Q: What surface does this minibinder cover on its target, the omega subunit of DNA-directed RNA polymerase from Hydrogenovibrio crunogenus?

Target: MARVTVEDCLDQVENRFELVILSSKRARQLSNGAEPTLDWDKDKPTVMALRELAENTINKEVVMSDPDTPPFFG

Starting binder: SISYRRLRRIVESVVRVAREEFDPGVVEMALIFREGVENRELPADKLRSYLLQFVEQLRALAAGDPEVRRRLSRIIRRLRQ

Structure prediction before any mutation:
Amino acid sequence: MARVTVEDCLDQVENRFELVILSSKRARQLSNGAEPTLDWDKDKPTVMALRELAENTINKEVVMSDPDTPPFFG
Amino acid sequence: SISYRRLRRIVESVVRVAREEFDPGVVEMALIFREGVENRELPADKLRSYLLQFVEQLRALAAGDPEVRRRLSRIIRRLRQ
Repeated sequence: MARVTVEDCLDQVENRFELVILSSKRARQLSNGAEPTLDWDKDKPTVMALRELAENTINKEVVMSDPDTPPFFG
Repeated sequence: SISYRRLRRIVESVVRVAREEFDPGVVEMALIFREGVENRELPADKLRSYLLQFVEQLRALAAGDPEVRRRLSRIIRRLRQ
């Protein structure tokens, strides 16, 4: 039930700015239909991305190497 | 290279868009950048690069809102200058 903060997620990254990039990219992937690695009930994609990174159920290499879900037009 | 003063002005625009158009998690992310610029936690060009990537992701998240997308595109242009 605890709120997930950026500071809770720093284990995977060099700094908090890198974490913001990773979580925002992951949030976009989730918004485009990527499968979450945790139960995703009522969380915003940004909260879910932070949880996934904090719990190490997804990692930096996967987020950065996975092609984004393509725009719907494609 | 970008100055911290110019970067601060751009970050304030990002915070404003986040508060007006996005959820509190996005606001928290934007405030991290504002604090980082205030405290000069990284070289200004590195902060600019991270901020540009962040704003591009926000624009992608706003795909259904042309006004928000235009505001974010203007910010992206300023970051690229």

A: Its second and third helices lie against a target helix bearing nonpolar F17, V20 and I21, small polar S24, and positively charged R16, K25 and R28. They also reach target V6, T46 and L50. The structures and all effects on binding here are computed predictions, not measurements.

Q: Each trial edits the running best binder. What does Y50M do?

A: The calculation is indifferent to it, so tyrosine stays. In helix 3, methionine rests against the same target residues, F17, E18 and I21, which suggests this contact does not require an aromatic ring.

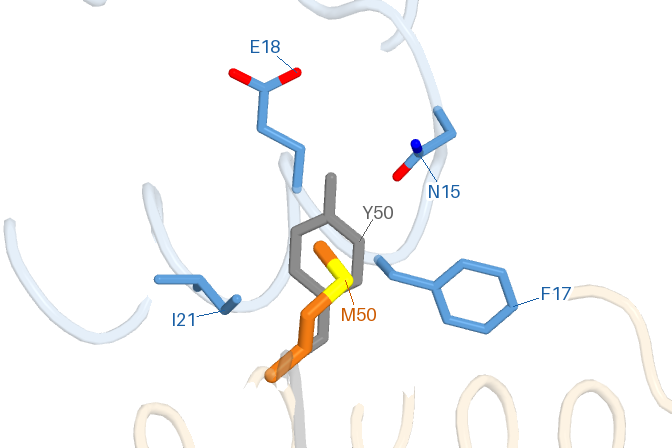
Y50M near target F17, E18 and I21, with the old side chain gray, the new one orange and target residues blue. Only one of the repeated predictions is pictured each time, with dashes for its possible hydrogen bonds; the discussion ignores those that don't recur across predictions.

Q: And Q57N, further along helix 3?

A: It is predicted to stabilize the complex and becomes the running best. Glutamine lies against target S24 and K25. Asparagine keeps those contacts, adds R28, and hydrogen-bonds to both S24 and R28. Being one carbon shorter probably places its amide better.

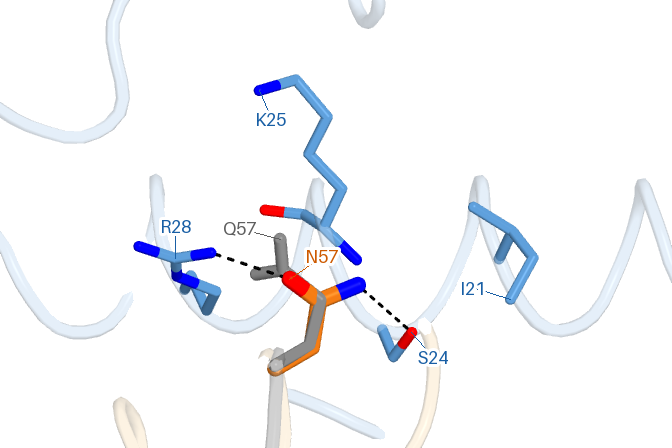
Q57N beside target S24, K25 and R28.

Q: What about A60G in the same helix?

A: Predicted stability hardly moves, and alanine is retained. Its methyl group touches target R28, which glycine only grazes, so that small contact seems to contribute little.

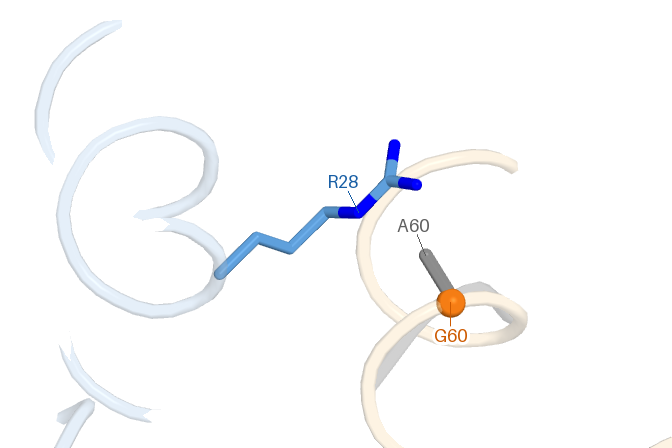
A60G beside target R28.

Q: And the pair A60G/R71I?

A: It is neither favored nor disfavored, and is not kept. Glycine again nearly loses touch with target R28, while binder position 71, in helix 4, makes no lasting target contact with either side chain.

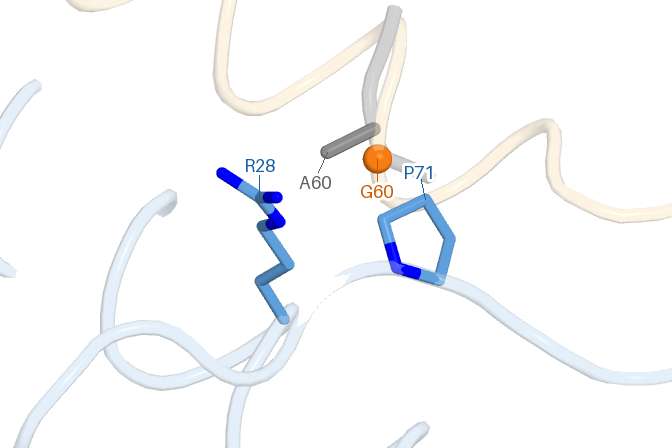
A60G with target R28 and P71.

Q: How does L61F fare?

A: The calculation disfavors it. Both side chains reach from helix 3 to target A27 and R28, but the ring may be bulky enough to shift the binder. Binder N57 loses its hydrogen bond to target R28, binder V26 leaves target T46, and binder M29 trades target L50 for T46.

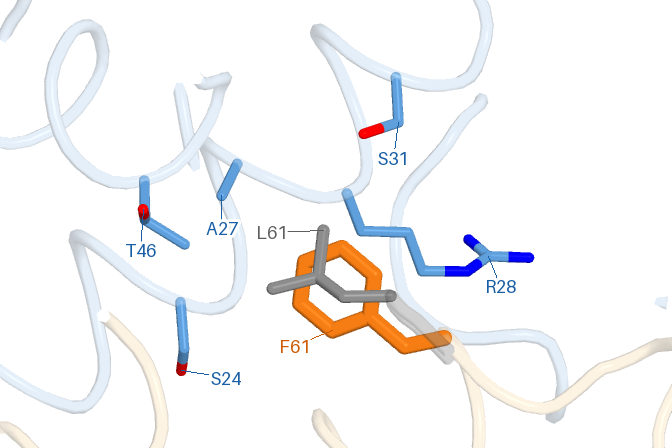
L61F among target A27, R28 and T46.

Q: What happens with E41D, in the loop between helices 2 and 3?

A: It comes out neutral in the calculation, so glutamate remains. The shorter aspartate is still negative, and preserves both the salt bridge to target R16 and the contact with target F17.

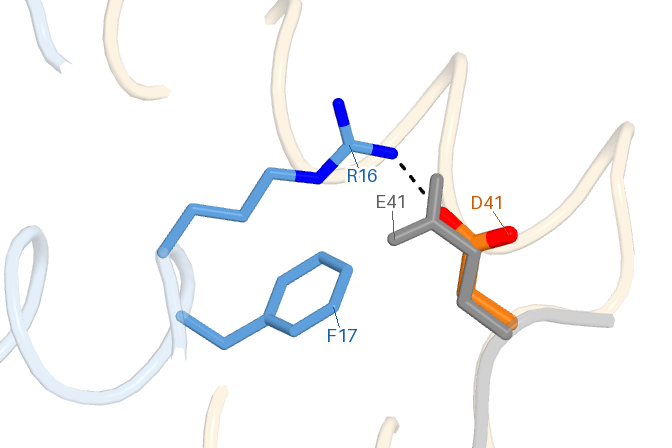
E41D beside target R16 and F17.

Q: What about F54S/N57Q, both in helix 3?

A: This pair is predicted to destabilize the complex greatly. Phenylalanine covers target V20 and S24, whereas serine scarcely reaches V20 and I21. Glutamine gives up the hydrogen bonds to target S24 and R28, and binder M29 loses target L50. Undoing Q57N presumably costs something, and so may losing the ring, though F54S is not tested alone.

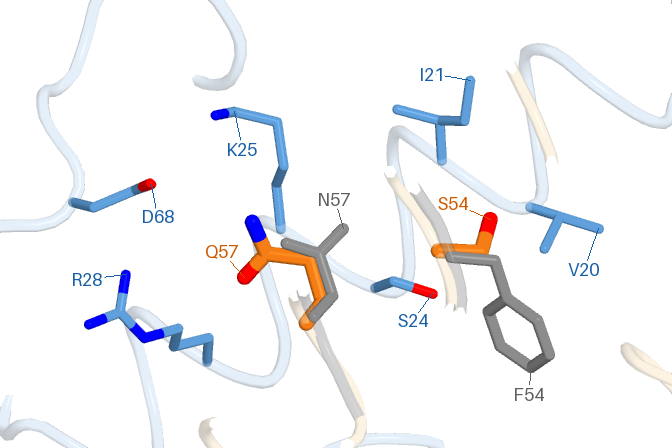
F54S/N57Q with target V20, I21, S24, K25 and R28.

Q: And E35N, in helix 2?

A: No real change is predicted, and the edit is dropped. A hydrogen bond to target R16 replaces the salt bridge, perhaps compensating for it. Binder E28 also comes near the like-charged target E7.

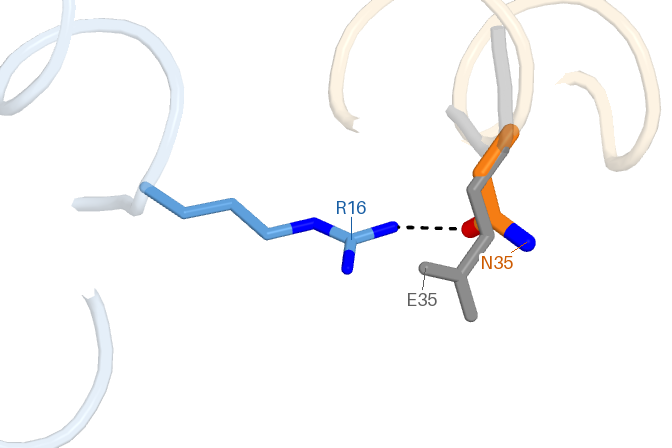
E35N beside target R16.

Q: What does N57Y do?

A: It is disfavored by the calculation. Tyrosine keeps only a contact with target S24, without either of asparagine's hydrogen bonds. Its bulk may also disturb the fit: binder F54 and A60 part from target S24 and R28 respectively, and binder D23 loses its hydrogen bond to target T46.

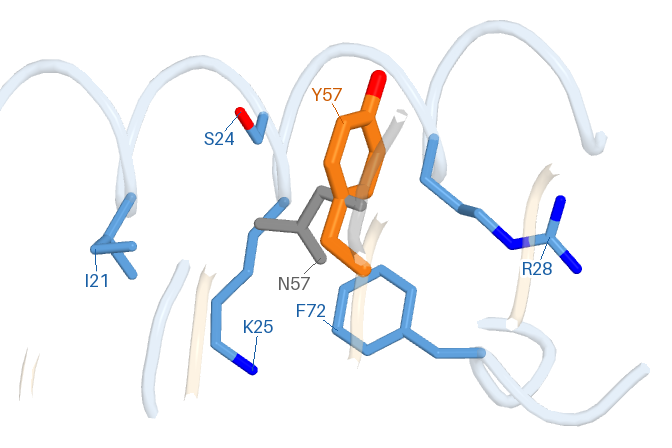
N57Y near target S24, K25 and R28.

Q: And in combination, as R9E/N57Y?

A: That too is predicted to destabilize the complex. Binder position 9, in helix 1, has no persistent target contact with either charge. Tyrosine touches target S24 and R28 but hydrogen-bonds to neither, while binder F54 loses target S24 and binder L61 loses target A27.

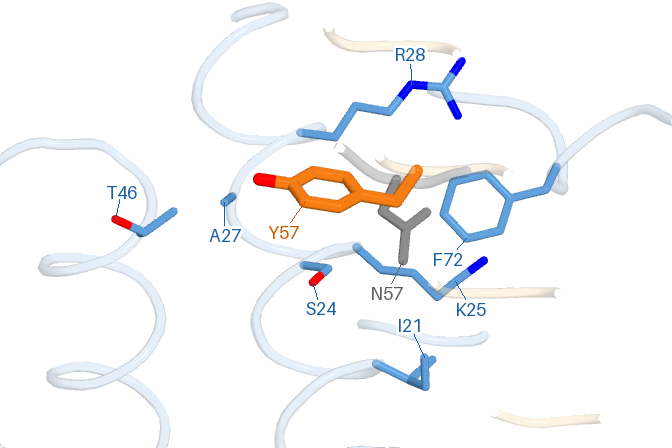
N57Y with target S24, A27 and R28.

Q: How about Q53F/N57L?

A: The calculation strongly disfavors it. In helix 3, phenylalanine meets target I21 just as glutamine does. Leucine retains contact with target S24, K25 and R28, but its side chain cannot hydrogen-bond, and binder F54 slips off target S24. This fits a need for asparagine's polar group, although the two edits' effects cannot be separated.

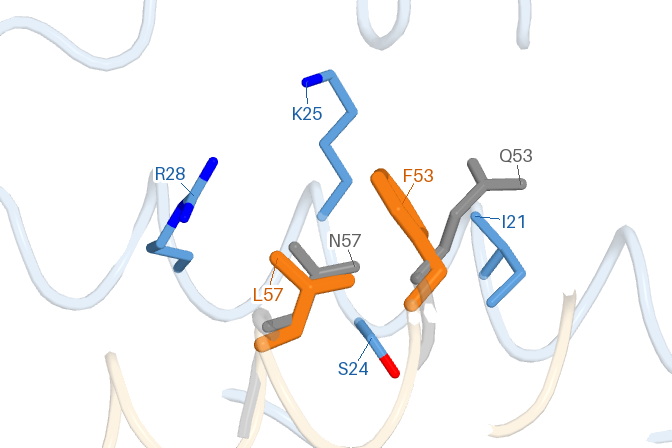
Q53F/N57L beside target I21, S24, K25 and R28.

Q: What comes of M29Q, in helix 2?

A: The complex is predicted to be about as stable, so methionine stays. Both residues touch target V20. Glutamine exchanges a nonpolar contact with target L50 for a hydrogen bond to target S23, apparently an even trade.

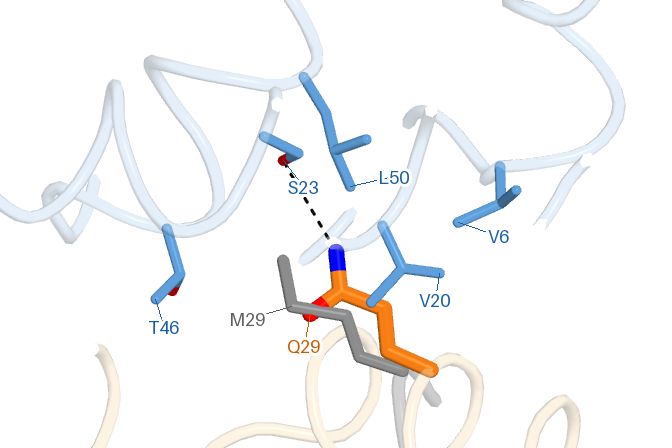
M29Q among target V20, S23 and L50.

Q: And G25T, near the start of that helix?

A: The calculation favors it, and it joins Q57N in the running best. Glycine makes no consistent target contact, while threonine rests on target T46. Having a side chain here may extend the interface or steady the helix, since glycine is unusually flexible.

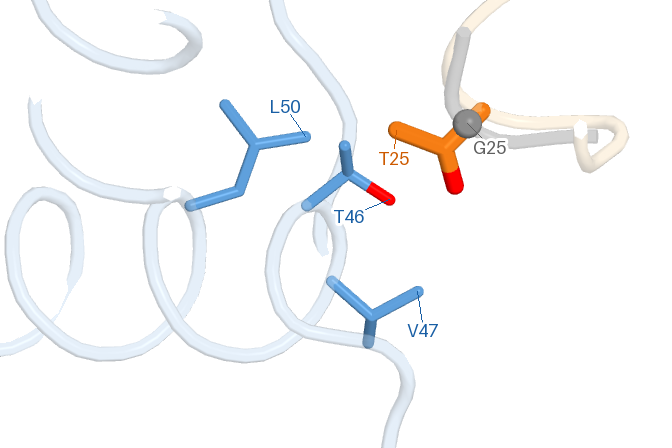
G25T near target T46, V47 and L50.

Q: What if that position then changes again, with T25A?

A: The prediction is essentially level, and threonine is carried forward. Alanine only brushes target T46, V47 and L50, while binder E35 gains contact with target R16. The earlier benefit may therefore owe more to replacing glycine than to threonine's particular fit.

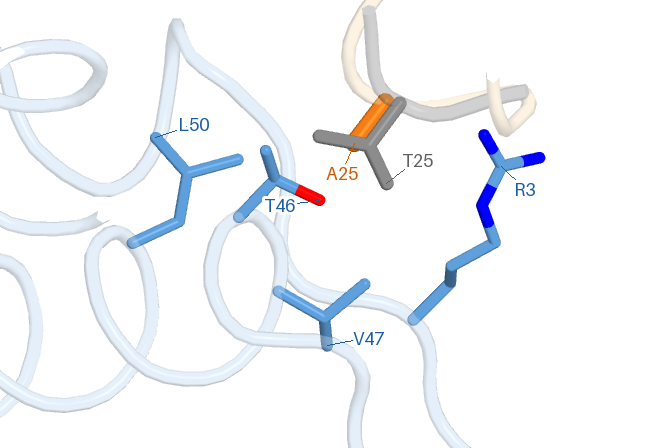
T25A near target T46, V47 and L50.

Q: What does L31N do?

A: It makes no appreciable difference to the calculation and is set aside. Neither leucine nor asparagine at this helix 2 position steadily engages the target.

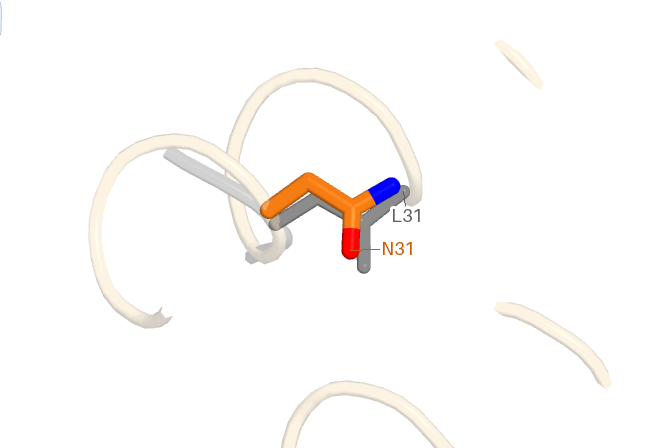
L31N, with no target residue close enough to draw.

Q: How does E41D behave on the current running best?

A: Again the predicted effect is neutral, and glutamate stays. Either acid pairs with target R16 and touches target F17, so side-chain length seems unimportant here. Binder E35 also picks up contact with target R16.

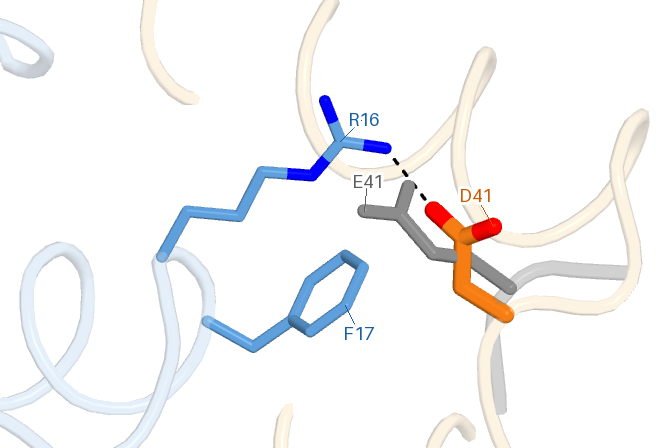
E41D with target R16 and F17.

Q: And L61R?

A: It is predicted to destabilize the complex severely. Arginine keeps leucine's contacts with target A27 and R28 and hydrogen-bonds to target T46. Binder M29 also reaches that threonine, but binder D23 loses its hydrogen bond to it. As with phenylalanine, size may be the problem, perhaps compounded by a positive charge beside target R28.

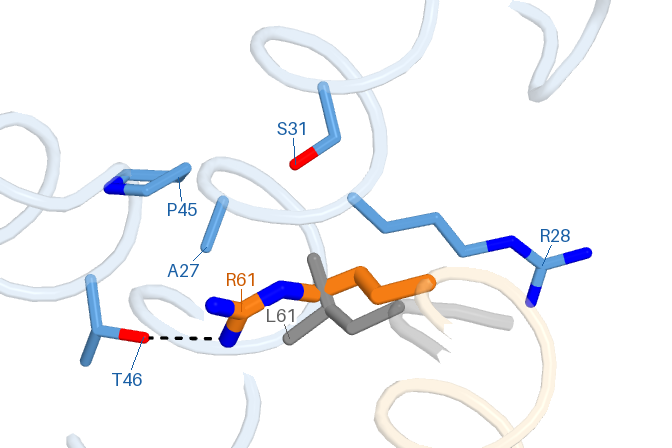
L61R among target A27, R28 and T46.

Q: What about V26I/L47N?

A: The pair is favored by the calculation and becomes the running best. Position 26, in binder helix 2, still touches target T46, and position 47, in helix 3, still touches target F17. Elsewhere, binder M29 moves from target L50 to S23 and S24, binder I32 loses target F17 but gains a backbone hydrogen bond to target R16, and binder Y50 leaves target E18. The interface may settle differently, but the contacts give no clear cause, and neither edit can take the credit alone.

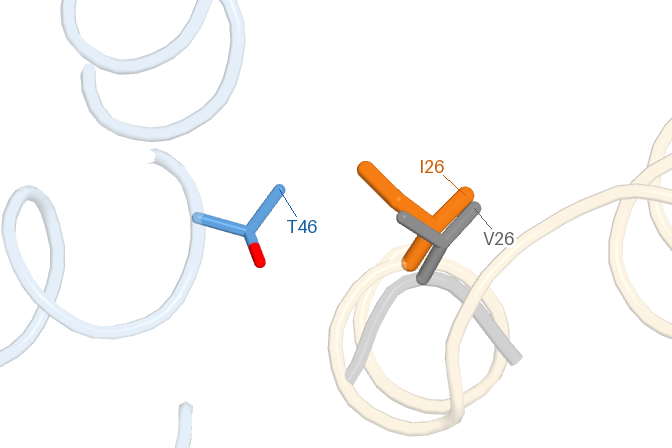
V26I beside target T46.

Q: Which design is best overall?

A: The one carrying G25T/V26I/L47N/Q57N. The calculation favors it far above the start and predicts its interface with confidence.

Final binder: SISYRRLRRIVESVVRVAREEFDPTIVEMALIFREGVENRELPADKNRSYLLQFVENLRALAAGDPEVRRRLSRIIRRLRQ

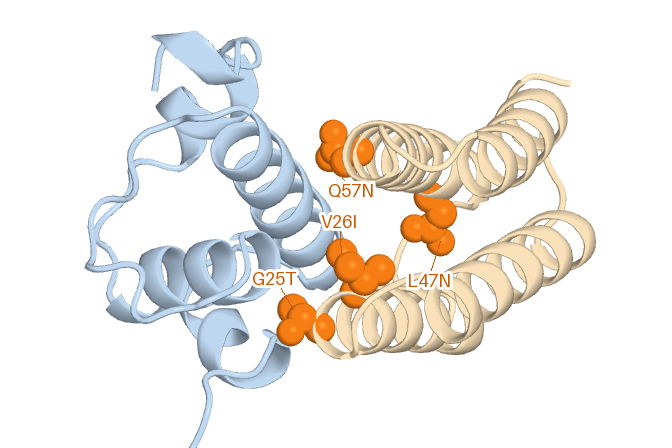
The final complex, with the target pale blue, the binder pale orange and side chains that differ from the start as orange spheres.

Q: So what does this target want from a binder?

A: The predictions most clearly favor a short amide at binder position 57, hydrogen-bonding to target S24 and R28, and a moderately sized nonpolar leucine at 61, against target A27 and R28. Near target T46, they favor a small side chain over glycine at binder position 25, and they favor binder I26 together with N47.

In the favored models, binder F33, Y50 and F54 cover the target's nonpolar F17, V20 and I21, while binder E35 and E41 pair with target R16. There is latitude for methionine at binder position 50, glutamine at 29, asparagine at 35 and aspartate at 41. The predictions argue against glutamine or tyrosine at 57 and phenylalanine or arginine at 61. On the weaker evidence of paired edits, they also discourage leucine at 57 and shrinking binder F54 to serine.